# Designing a minibinder for a Type ISP restriction-modification protein

The target is the Type ISP restriction-modification enzyme LLaBIII C-terminal specificity domain-containing protein from Pseudomonadota.

Target sequence: MPRIPRVKAADDFWAFSKAGRVLAALHVNYEQVEPYPVTFIRGDTSLVPPPDPERFYRVEQMKFAGKRPKLDRSTVIYNASITISGIPLEAYDYVVNGKPALEWVMERQCVKTDKASGIVNDANRYAIETVGDPVYPLRLFQRIITVSLETMKIVKALPALGDLS

Starting binder: SESLAEQIVRKHTRDGLPFFAEYLAPVIGALERAVELARRGDDEELARLLESAAYRDYVRFIVSGVFPRRR

This is the structural model for those sequences.
């Protein structure tokens, strides 16, 4: 149960309010966050542009490497051409409604056909039609790695309120 | 101009991150409202807000970096 700061604890209310605004700004400005420098163990992302960049960078359904129960969460098969590794496991500590933020990104940055309507929901459409850069979903994933790490860093650096009830 | 909570909803909905909009915006909105009420000295309304589920979720987020289940 959260506690209203008492007279001696008024500074804690304002310290937490300041940290909360820093975290909110981080999430507002996620597009300006440096993409986390993953290792590309499959796919030559050094080519600018690669041949057929819309196909090369197309996100369809990201998956962890390995097999259950031994999935390798540090390694993501981004598409048929690209596999990334070197994702710090602590990035999965940032959880939104019971699922790591990164796993939400994996679930939502995809191409799905709604069976009832036949409508194709395609995450690449925004990247190509509005941003003009087919790499955008890959960079978004890399940026959310950084956001996840920075969020946990800010939380852990807060003054201890270990007796909060 | 536009609050932080409003910016989160707009940008995250635009970019296909509705899980952030759904869970982050209400808790940041509760933070922004709490700060506004404290600055105004509106102690009765602040006390009601601080007992709200949204503010409780904000405190959980700030102390742990985890958004609890709401559904």
């Amino acid at each position: 149960m959260p506690r209203i700061p008492r007279v001696k604890a008024a500074d804690d209310f304002w310290a937490f309010s300041k940290a909360g605004r820093v975290l909110a700004a981080l999430h507002v400005n996620y597009e300006q966050v440096e993409p986390y420098p993953v290792t590309f163990i499959r796919g030559d992302t050094s080519l600018v542009p690669p041949p057929d960049p819309e196909r090369f960078y197309r996100v369809e359904q990201m998956k962890f490497a390995g097999k259950r129960p031994k999935l390798d969460r540090s390694t993501v098969i981004y598409n048929a051409s690209i596999t990334i590794s070197g994702i710090p496991l602590e990035a999965y500590d940032y959880v939104v409604n019971g699922k790591p933020a990164l796993e939400w990104v994996m679930e939502r940055q995809c191409v799905k056909t709604d069976k009832a309507s036949g409508i194709v929901n395609d995450a690449n459409r925004y990247a190509i039609e509005t941003v003009g850069d087919p790499v955008y979903p890959l960079r978004l994933f890399q940026r959310i790695i950084t956001v996840s790490l920075e969020t946990m860093k800010i939380v852990k650096a807060l003054p201890a309120l270990g007796d909060l009830s | 101009s536009e609050s932080l909570a409003e910016q989160i909803v707009r940008k995250h909905t635009r970019d296909g991150l509705p899980f952030f909009a759904e869970y982050l915006a209400p808790v940041i909105g509760a933070l922004e409202r709490a700060v506004e009420l404290a600055r105004r000295g509106d102690d009765e309304e602040l006390a009601r807000l601080l007992e709200s589920a949204a503010y409780r979720d904000y405190v959980r987020f700030i102390v742990s970096g985890v958004f609890p289940r709401r559904r």

None of these binders has been made or tested; all structures and binding effects are computed predictions.

## Mutant 1

The starting binder is the first reference, the best design so far, from which each mutant is made and against which it is judged. Leucine 4 changes to glycine and leucine 24 to arginine. Binder Leu4 rests on target Arg21 and Ala24, and binder Leu24 on target His27.

The mutant ranks far worse, and its pose cannot be predicted reliably. Glycine may weaken the first helix, or arginine may bring charge into a packed site.

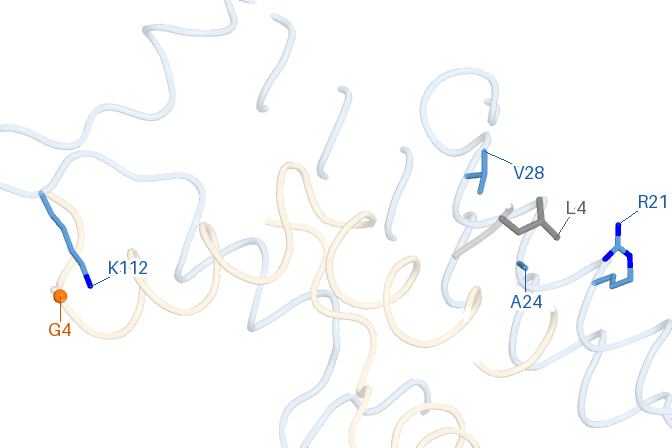
Leucine 4 (gray) to glycine (orange), overlaid on the reference pose, with target Arg21, Ala24 and Val28 (blue). Each close-up shows one of several predicted models, with close polar atoms joined by dashes; a bond that most other predictions lack is treated as absent in the text.

## Mutant 2

Phenylalanine 19 changes to tryptophan and leucine 31 to lysine. The phenylalanine touches target Val96, Ala101, Trp104 and Arg108; the leucine covers target Ser17, Gly20 and Arg21.

Predicted binding is greatly reduced, and no dependable pose emerges. Tryptophan could be too bulky, while lysine could be repelled by target Arg21.

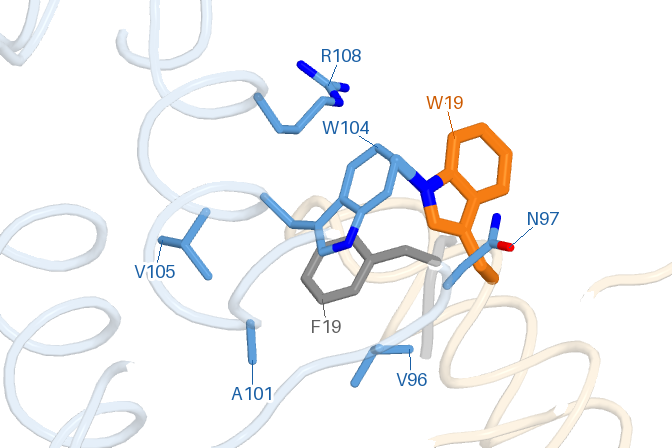
Phenylalanine 19 to tryptophan, with target Val96, Ala101, Trp104 and Arg108.

## Mutant 3

The changes are alanine 38 to proline and isoleucine 62 to threonine. The alanine meets target Phe13 and Trp14, the isoleucine target Phe16, Ala19 and Leu158.

Together they are predicted to diminish binding sharply. Proline keeps the same neighbors, while threonine loses target Ala19. Proline probably strains the second helix, and a hydroxyl may suit the nonpolar patch poorly.

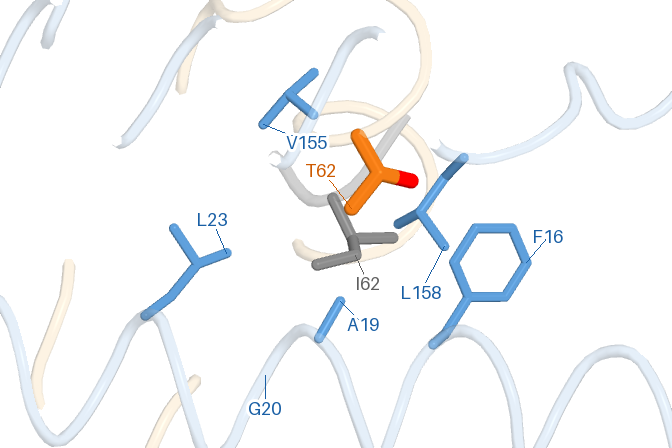
Isoleucine 62 to threonine, with target Phe16, Ala19 and Leu158.

## Mutant 4

Leucine 50 changes to glycine and arginine 69 to asparagine. The leucine, in the third helix, has no lasting target contact, and the arginine only grazes target Asn97 and Gly98.

This pair ranks much worse. Neither new residue engages the target, the pose shifts, and binder Gln7 and Lys11 lose contacts with target Val28. Glycine may loosen the fold that positions the interface.

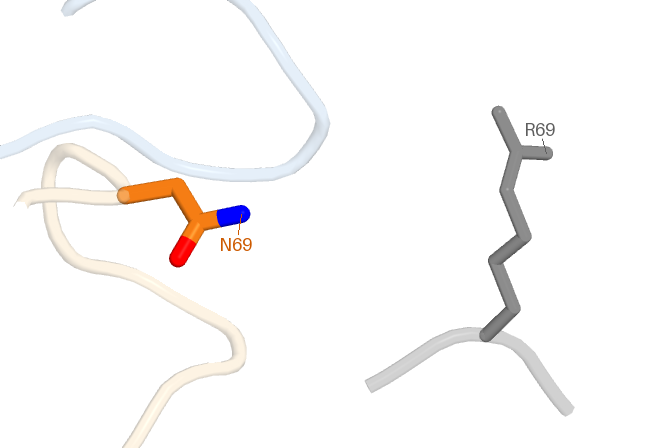
Arginine 69 to asparagine, with the reference binder overlaid on the mutant's pose.

## Mutant 5

Leucine 4, against target Arg21 and Ala24, changes to phenylalanine. Serine 64, just within reach of target Met152 and Val155, changes to threonine.

Predicted binding is improved, and this mutant becomes the reference. Binder Phe4 keeps the old partners and adds target Ala25 and Val28, while the threonine stays peripheral. Broader coverage of the target helix is a plausible cause, although neither change is tried alone.

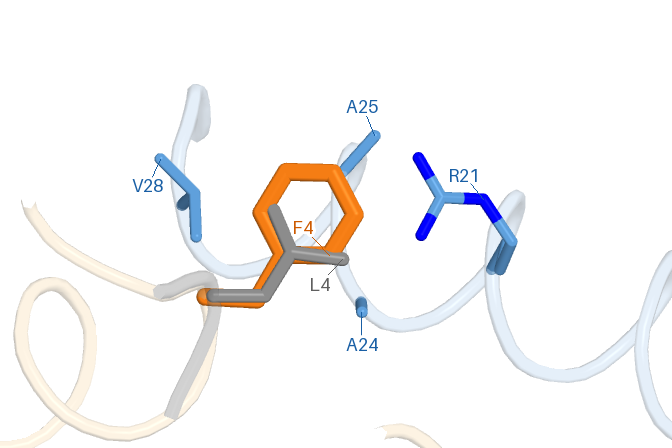
Leucine 4 to phenylalanine, with target Arg21, Ala24, Ala25 and Val28.

## Mutant 6

Two loop residues change, glycine 16 to serine and proline 68 to serine. The glycine brushes target Arg108 and Gln109, the proline target Asn97.

The result ranks far worse. Binder Ser16 still skims target Arg108, and binder Ser68 has no steady partner. Nearby, binder Arg14 loses its salt bridge to target Glu31, and binder Asp15 its hydrogen bond to target Tyr30. The turn may need a backbone shape that glycine adopts more easily.

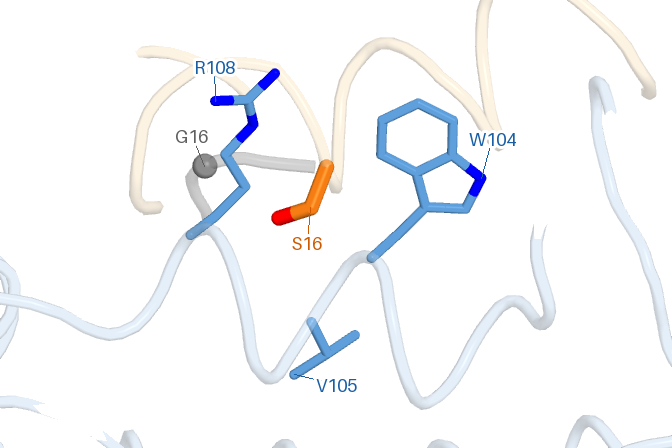
Glycine 16 to serine, overlaid in the mutant's pose, with target Trp104, Val105 and Arg108.

## Mutant 7

Glutamine 7, which touches target Val28, changes to asparagine, and phenylalanine 67 to tryptophan. The phenylalanine lies against target Tyr94 and Val96, and its backbone pairs with target Val95 and Asn97.

Predicted binding is strongly reduced. The shorter asparagine loses its contact. Tryptophan keeps the packing and hydrogen-bonds to target Tyr94, but forfeits the backbone pairing, possibly a poor exchange.

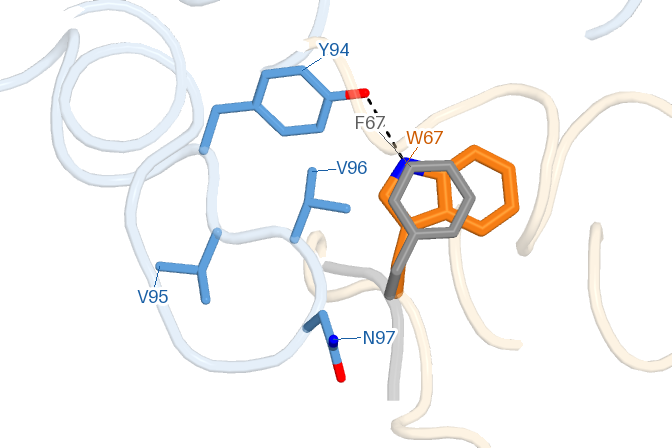
Phenylalanine 67 to tryptophan, with target Tyr94, Val95, Val96 and Asn97.

## Mutant 8

The only change is valine 63 to threonine, in the fourth helix. The valine contacts target Leu161.

It is predicted to boost binding and is carried into the reference. Binder Thr63 rests on target Phe16 instead. The two side chains are similar in shape and no hydrogen bond appears, so subtle repacking may be responsible.

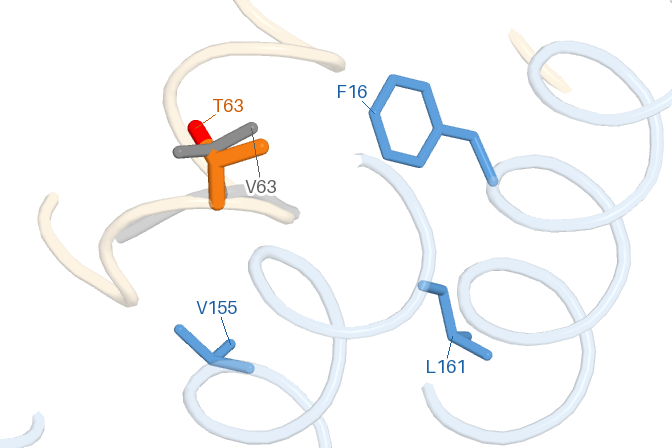
Valine 63 to threonine, with target Phe16, Val155 and Leu161.

## Mutant 9

Phenylalanine 4 changes to methionine and glycine 65 to isoleucine. The ring spans target Arg21, Ala24, Ala25 and Val28; the glycine lightly touches target Asp93, Tyr94, Val95, Met152 and Val155.

The mutant ranks much worse. Methionine loses target Arg21, isoleucine finds no stable partner, and binder Phe61 leaves target Leu23, Tyr94 and Thr151. A branched side chain may distort the loop and displace the adjoining helix.

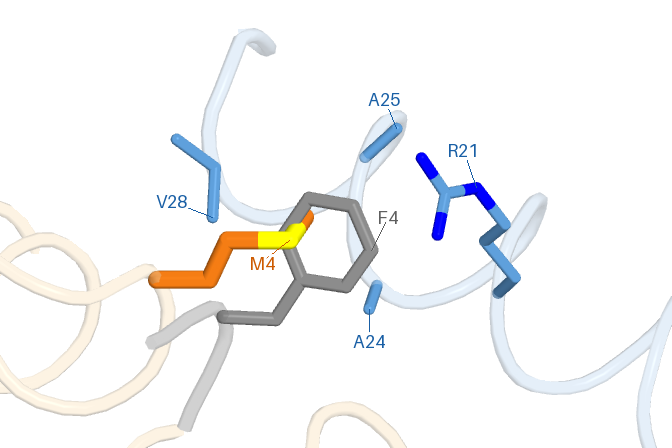
Phenylalanine 4 to methionine, with target Arg21, Ala24, Ala25 and Val28.

## Mutant 10

Isoleucine 62 changes to valine. In the current reference it sits among target Ala19, Leu23 and Leu158.

Removing this one carbon is predicted to diminish binding greatly. Valine touches target Phe16 and Leu23 but misses Ala19 and Leu158, and binder Phe67 loses its backbone bond to target Val95. In this setting, the smaller side chain seems to underfill the patch.

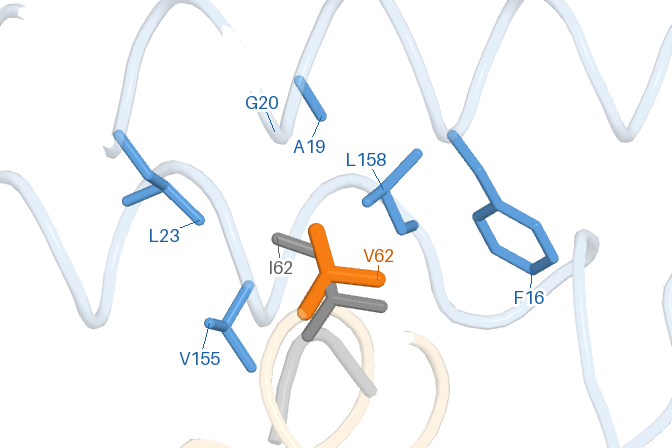
Isoleucine 62 to valine, with target Phe16, Ala19, Leu23 and Leu158.

## Mutant 11

Glutamine 7, beside target Val28, changes to aspartate, and arginine 14 to glutamine. The arginine forms a salt bridge with target Glu31 and both lies against and hydrogen-bonds to target Tyr126.

Predicted binding is reduced by a wide margin. Aspartate still reaches target Val28, but binder Gln14 retains only a glancing contact with target Tyr126. Losing arginine's charge and reach may matter, as may aspartate's weak preference for helices.

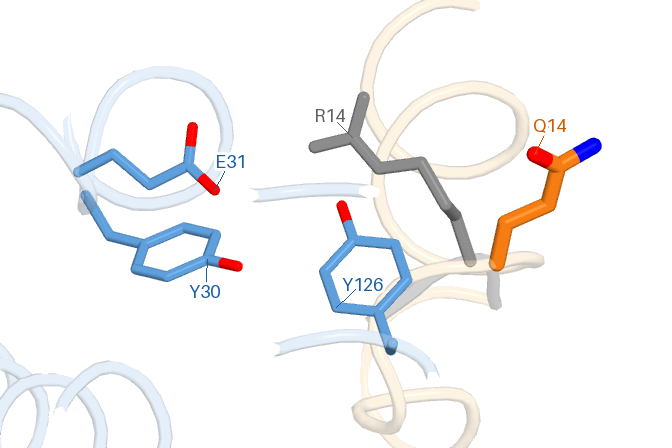
Arginine 14 to glutamine, with target Tyr30, Glu31 and Tyr126.

## Mutant 12

Phenylalanine 19 and proline 68 both change to serine. The phenylalanine nestles against target Val96, Ala101 and Trp104, while the proline grazes target Asn97.

This combination ranks far worse. Neither serine holds a target contact, and the binder shifts. Removing nonpolar packing at binder position 19 is a likely cause, though losing the proline may contribute.

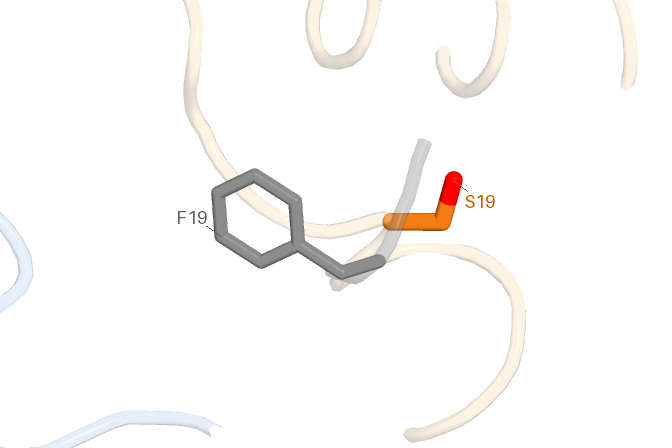
Phenylalanine 19 to serine, with the reference binder overlaid on the mutant's pose.

## Mutant 13

The changes are arginine 14 to valine and leucine 24 to histidine. The arginine engages target Glu31 and Tyr126, the leucine target His27.

Predicted binding is severely reduced, and the pose is too uncertain to assign contacts. Valine cannot form a salt bridge and histidine is more polar than leucine, so either could be responsible.

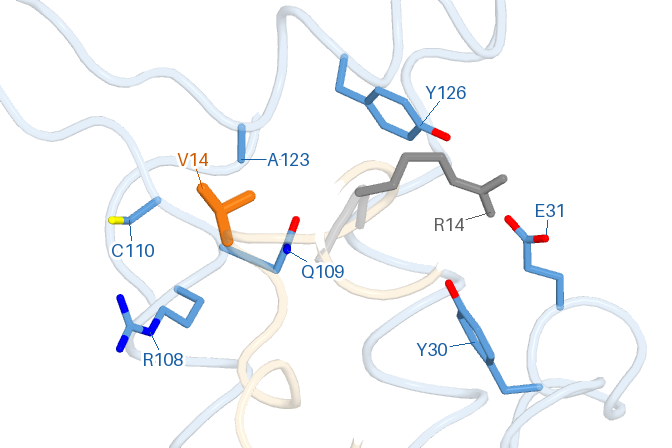
Arginine 14 to valine, overlaid on the reference pose, with target Tyr30, Glu31, Arg108 and Tyr126.

## Mutant 14

Valine 35 changes to glutamine and isoleucine 62 to alanine. The valine meets target Trp14, the isoleucine target Ala19, Leu23 and Leu158.

The mutant ranks worse. Glutamine leaves the tryptophan, lies along target Arg21 and hydrogen-bonds to the backbone of target Ser17. Alanine scarcely reaches the target, so lost nonpolar packing probably outweighs the new bond.

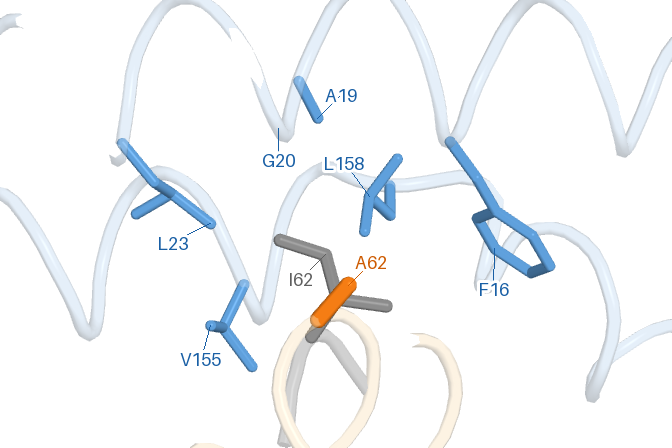
Isoleucine 62 to alanine, with target Ala19, Leu23, Val155 and Leu158.

## Mutant 15

Leucine 31, over target Ser17, Gly20 and Arg21, changes to methionine, and tyrosine 58 to phenylalanine. The tyrosine covers target Phe16 and Gly20 and hydrogen-bonds to the former's backbone.

The pair is predicted to boost binding, and both changes enter the reference. Each side chain keeps its packing partners, although the hydrogen bond disappears. Flexible methionine may fit better, or burying the hydroxyl may cost more than its bond repays; the contacts do not decide.

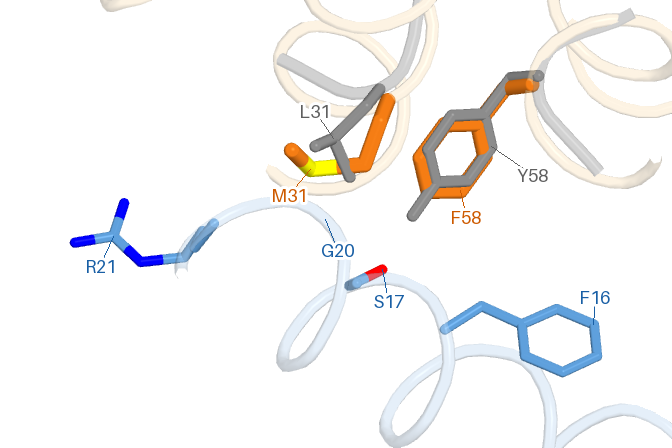
Leucine 31 to methionine and tyrosine 58 to phenylalanine, with target Phe16, Ser17, Gly20 and Arg21.

## Mutant 16

Aspartate 15 changes to leucine and phenylalanine 67 to tyrosine. The aspartate hydrogen-bonds to target Tyr30 and Tyr126, close to the like charge of target Glu31. The phenylalanine touches target Val96 and pairs with the backbone of target Val95 and Asn97.

Predicted binding is reduced. Leucine merely rests on target Tyr126, while binder Tyr67 keeps the backbone pairing but loses target Val96. The aspartate's bonds may be worth more than relief from charge repulsion.

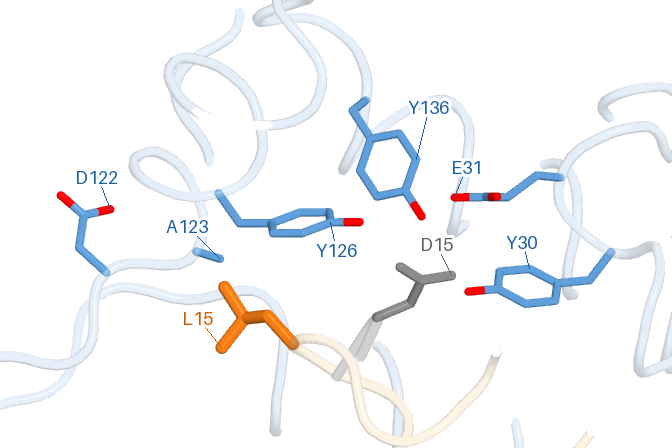
Aspartate 15 to leucine, with target Tyr30, Glu31, Tyr126 and Tyr136.

## Mutant 17

Histidine 12 changes to phenylalanine, phenylalanine 19 to valine, isoleucine 62 to valine and valine 66 to threonine. The histidine touches target Tyr30 and hydrogen-bonds to the backbone of target His27. Binder Phe19 meets target Val96, Ala101 and Trp104; binder Ile62 meets target Phe16, Ala19, Leu23 and Leu158; and binder Val66 meets target Val95.

The mutant ranks better and becomes the reference. Binder Phe12 lies against target His27 and Tyr30, binder Val19 keeps only target Trp104, and binder Thr66 has no lasting contact. Backbone bonds to target Val95 are lost.

Unlike in mutant 10, binder Val62 retains all of isoleucine's partners, suggesting that its fit depends on the surrounding sequence. The new aromatic packing may offset the losses, but no single change can be credited.

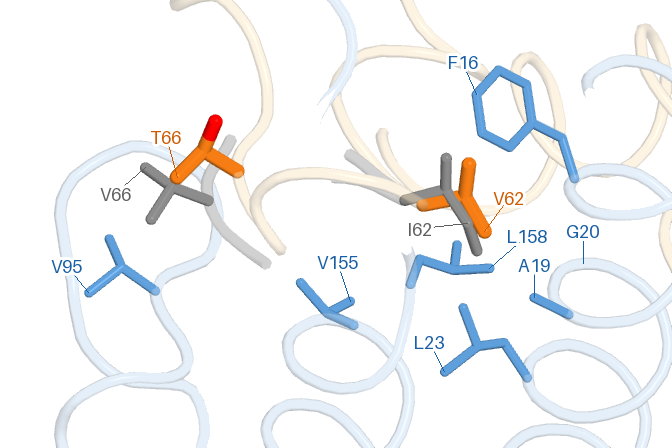
Isoleucine 62 to valine and valine 66 to threonine, with target Phe16, Leu23, Val95 and Leu158.

## Mutant 18

Glutamine 7, on the first helix and against target Val28, changes to phenylalanine.

This is predicted to diminish binding sharply. The ring still touches target Val28, but binder Lys11 loses its packing there, despite gaining a salt bridge to target Glu31, and binder Phe4 loses target Ala25. The ring may crowd its neighbors.

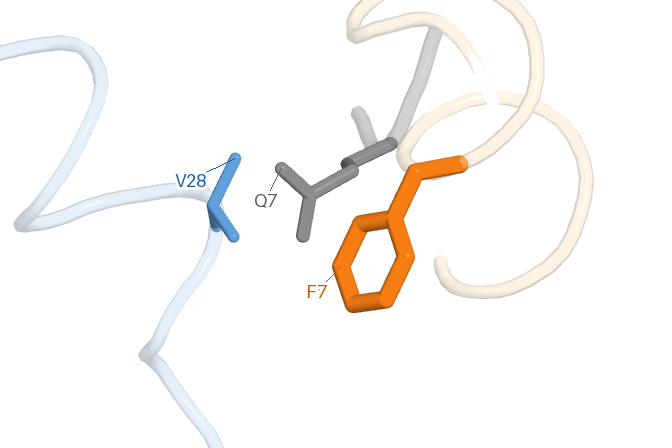
Glutamine 7 to phenylalanine, with target Val28.

## Mutant 19

Valine 35, on the second helix and touching target Trp14, changes to leucine.

Predicted binding is essentially unchanged, so the reference keeps valine. Leucine additionally reaches target Phe13, Ser17 and Arg21. The contacts do not explain why this wider reach brings no gain.

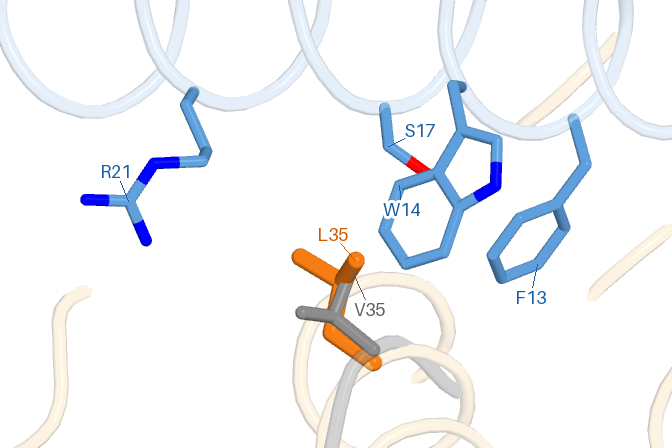
Valine 35 to leucine, with target Phe13, Trp14, Ser17 and Arg21.

## The final design and what the target wants

The best design is mutant 17, which also carries the changes from mutants 5, 8 and 15. It ranks far better than the start, and its interface is predicted with confidence.

Final binder: SESFAEQIVRKFTRDGLPVFAEYLAPVIGAMERAVELARRGDDEELARLLESAAYRDFVRFVTTGTFPRRR

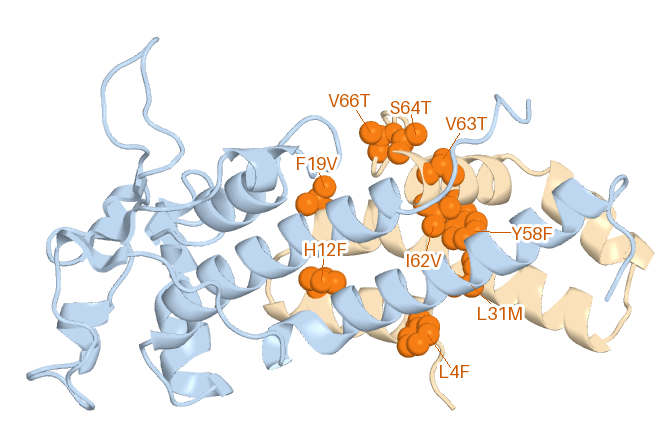
The final complex, with the target pale blue, the binder pale orange and side chains that differ from the start as orange spheres.

The predictions favor a broad nonpolar surface against the target's helical stretch from Phe13 to Tyr30. On the binder, this means phenylalanine at 4, 12, 58 and 61, leucine at 24, methionine at 31, valine or leucine at 35, and alanine at 38. Binder position 62 favors a branched hydrophobic residue, with valine accepted only alongside other changes, while 63 prefers threonine to valine. Many of these preferences come from combined changes and remain tentative individually.

Around target Val96 and Trp104, the favored binder offers nonpolar side chains at 19, 20 and 67. The polar edge is served by binder Arg14, which pairs with target Glu31 and Tyr126, and binder Asp15, which hydrogen-bonds to target Tyr30 and Tyr136.

The predictions also favor keeping binder Gln7 and the loop glycines at 16 and 65. They disfavor binders with new glycine or proline in the helices, an aromatic ring at 7, or polar or charged side chains at 19, 24, 31 and 62.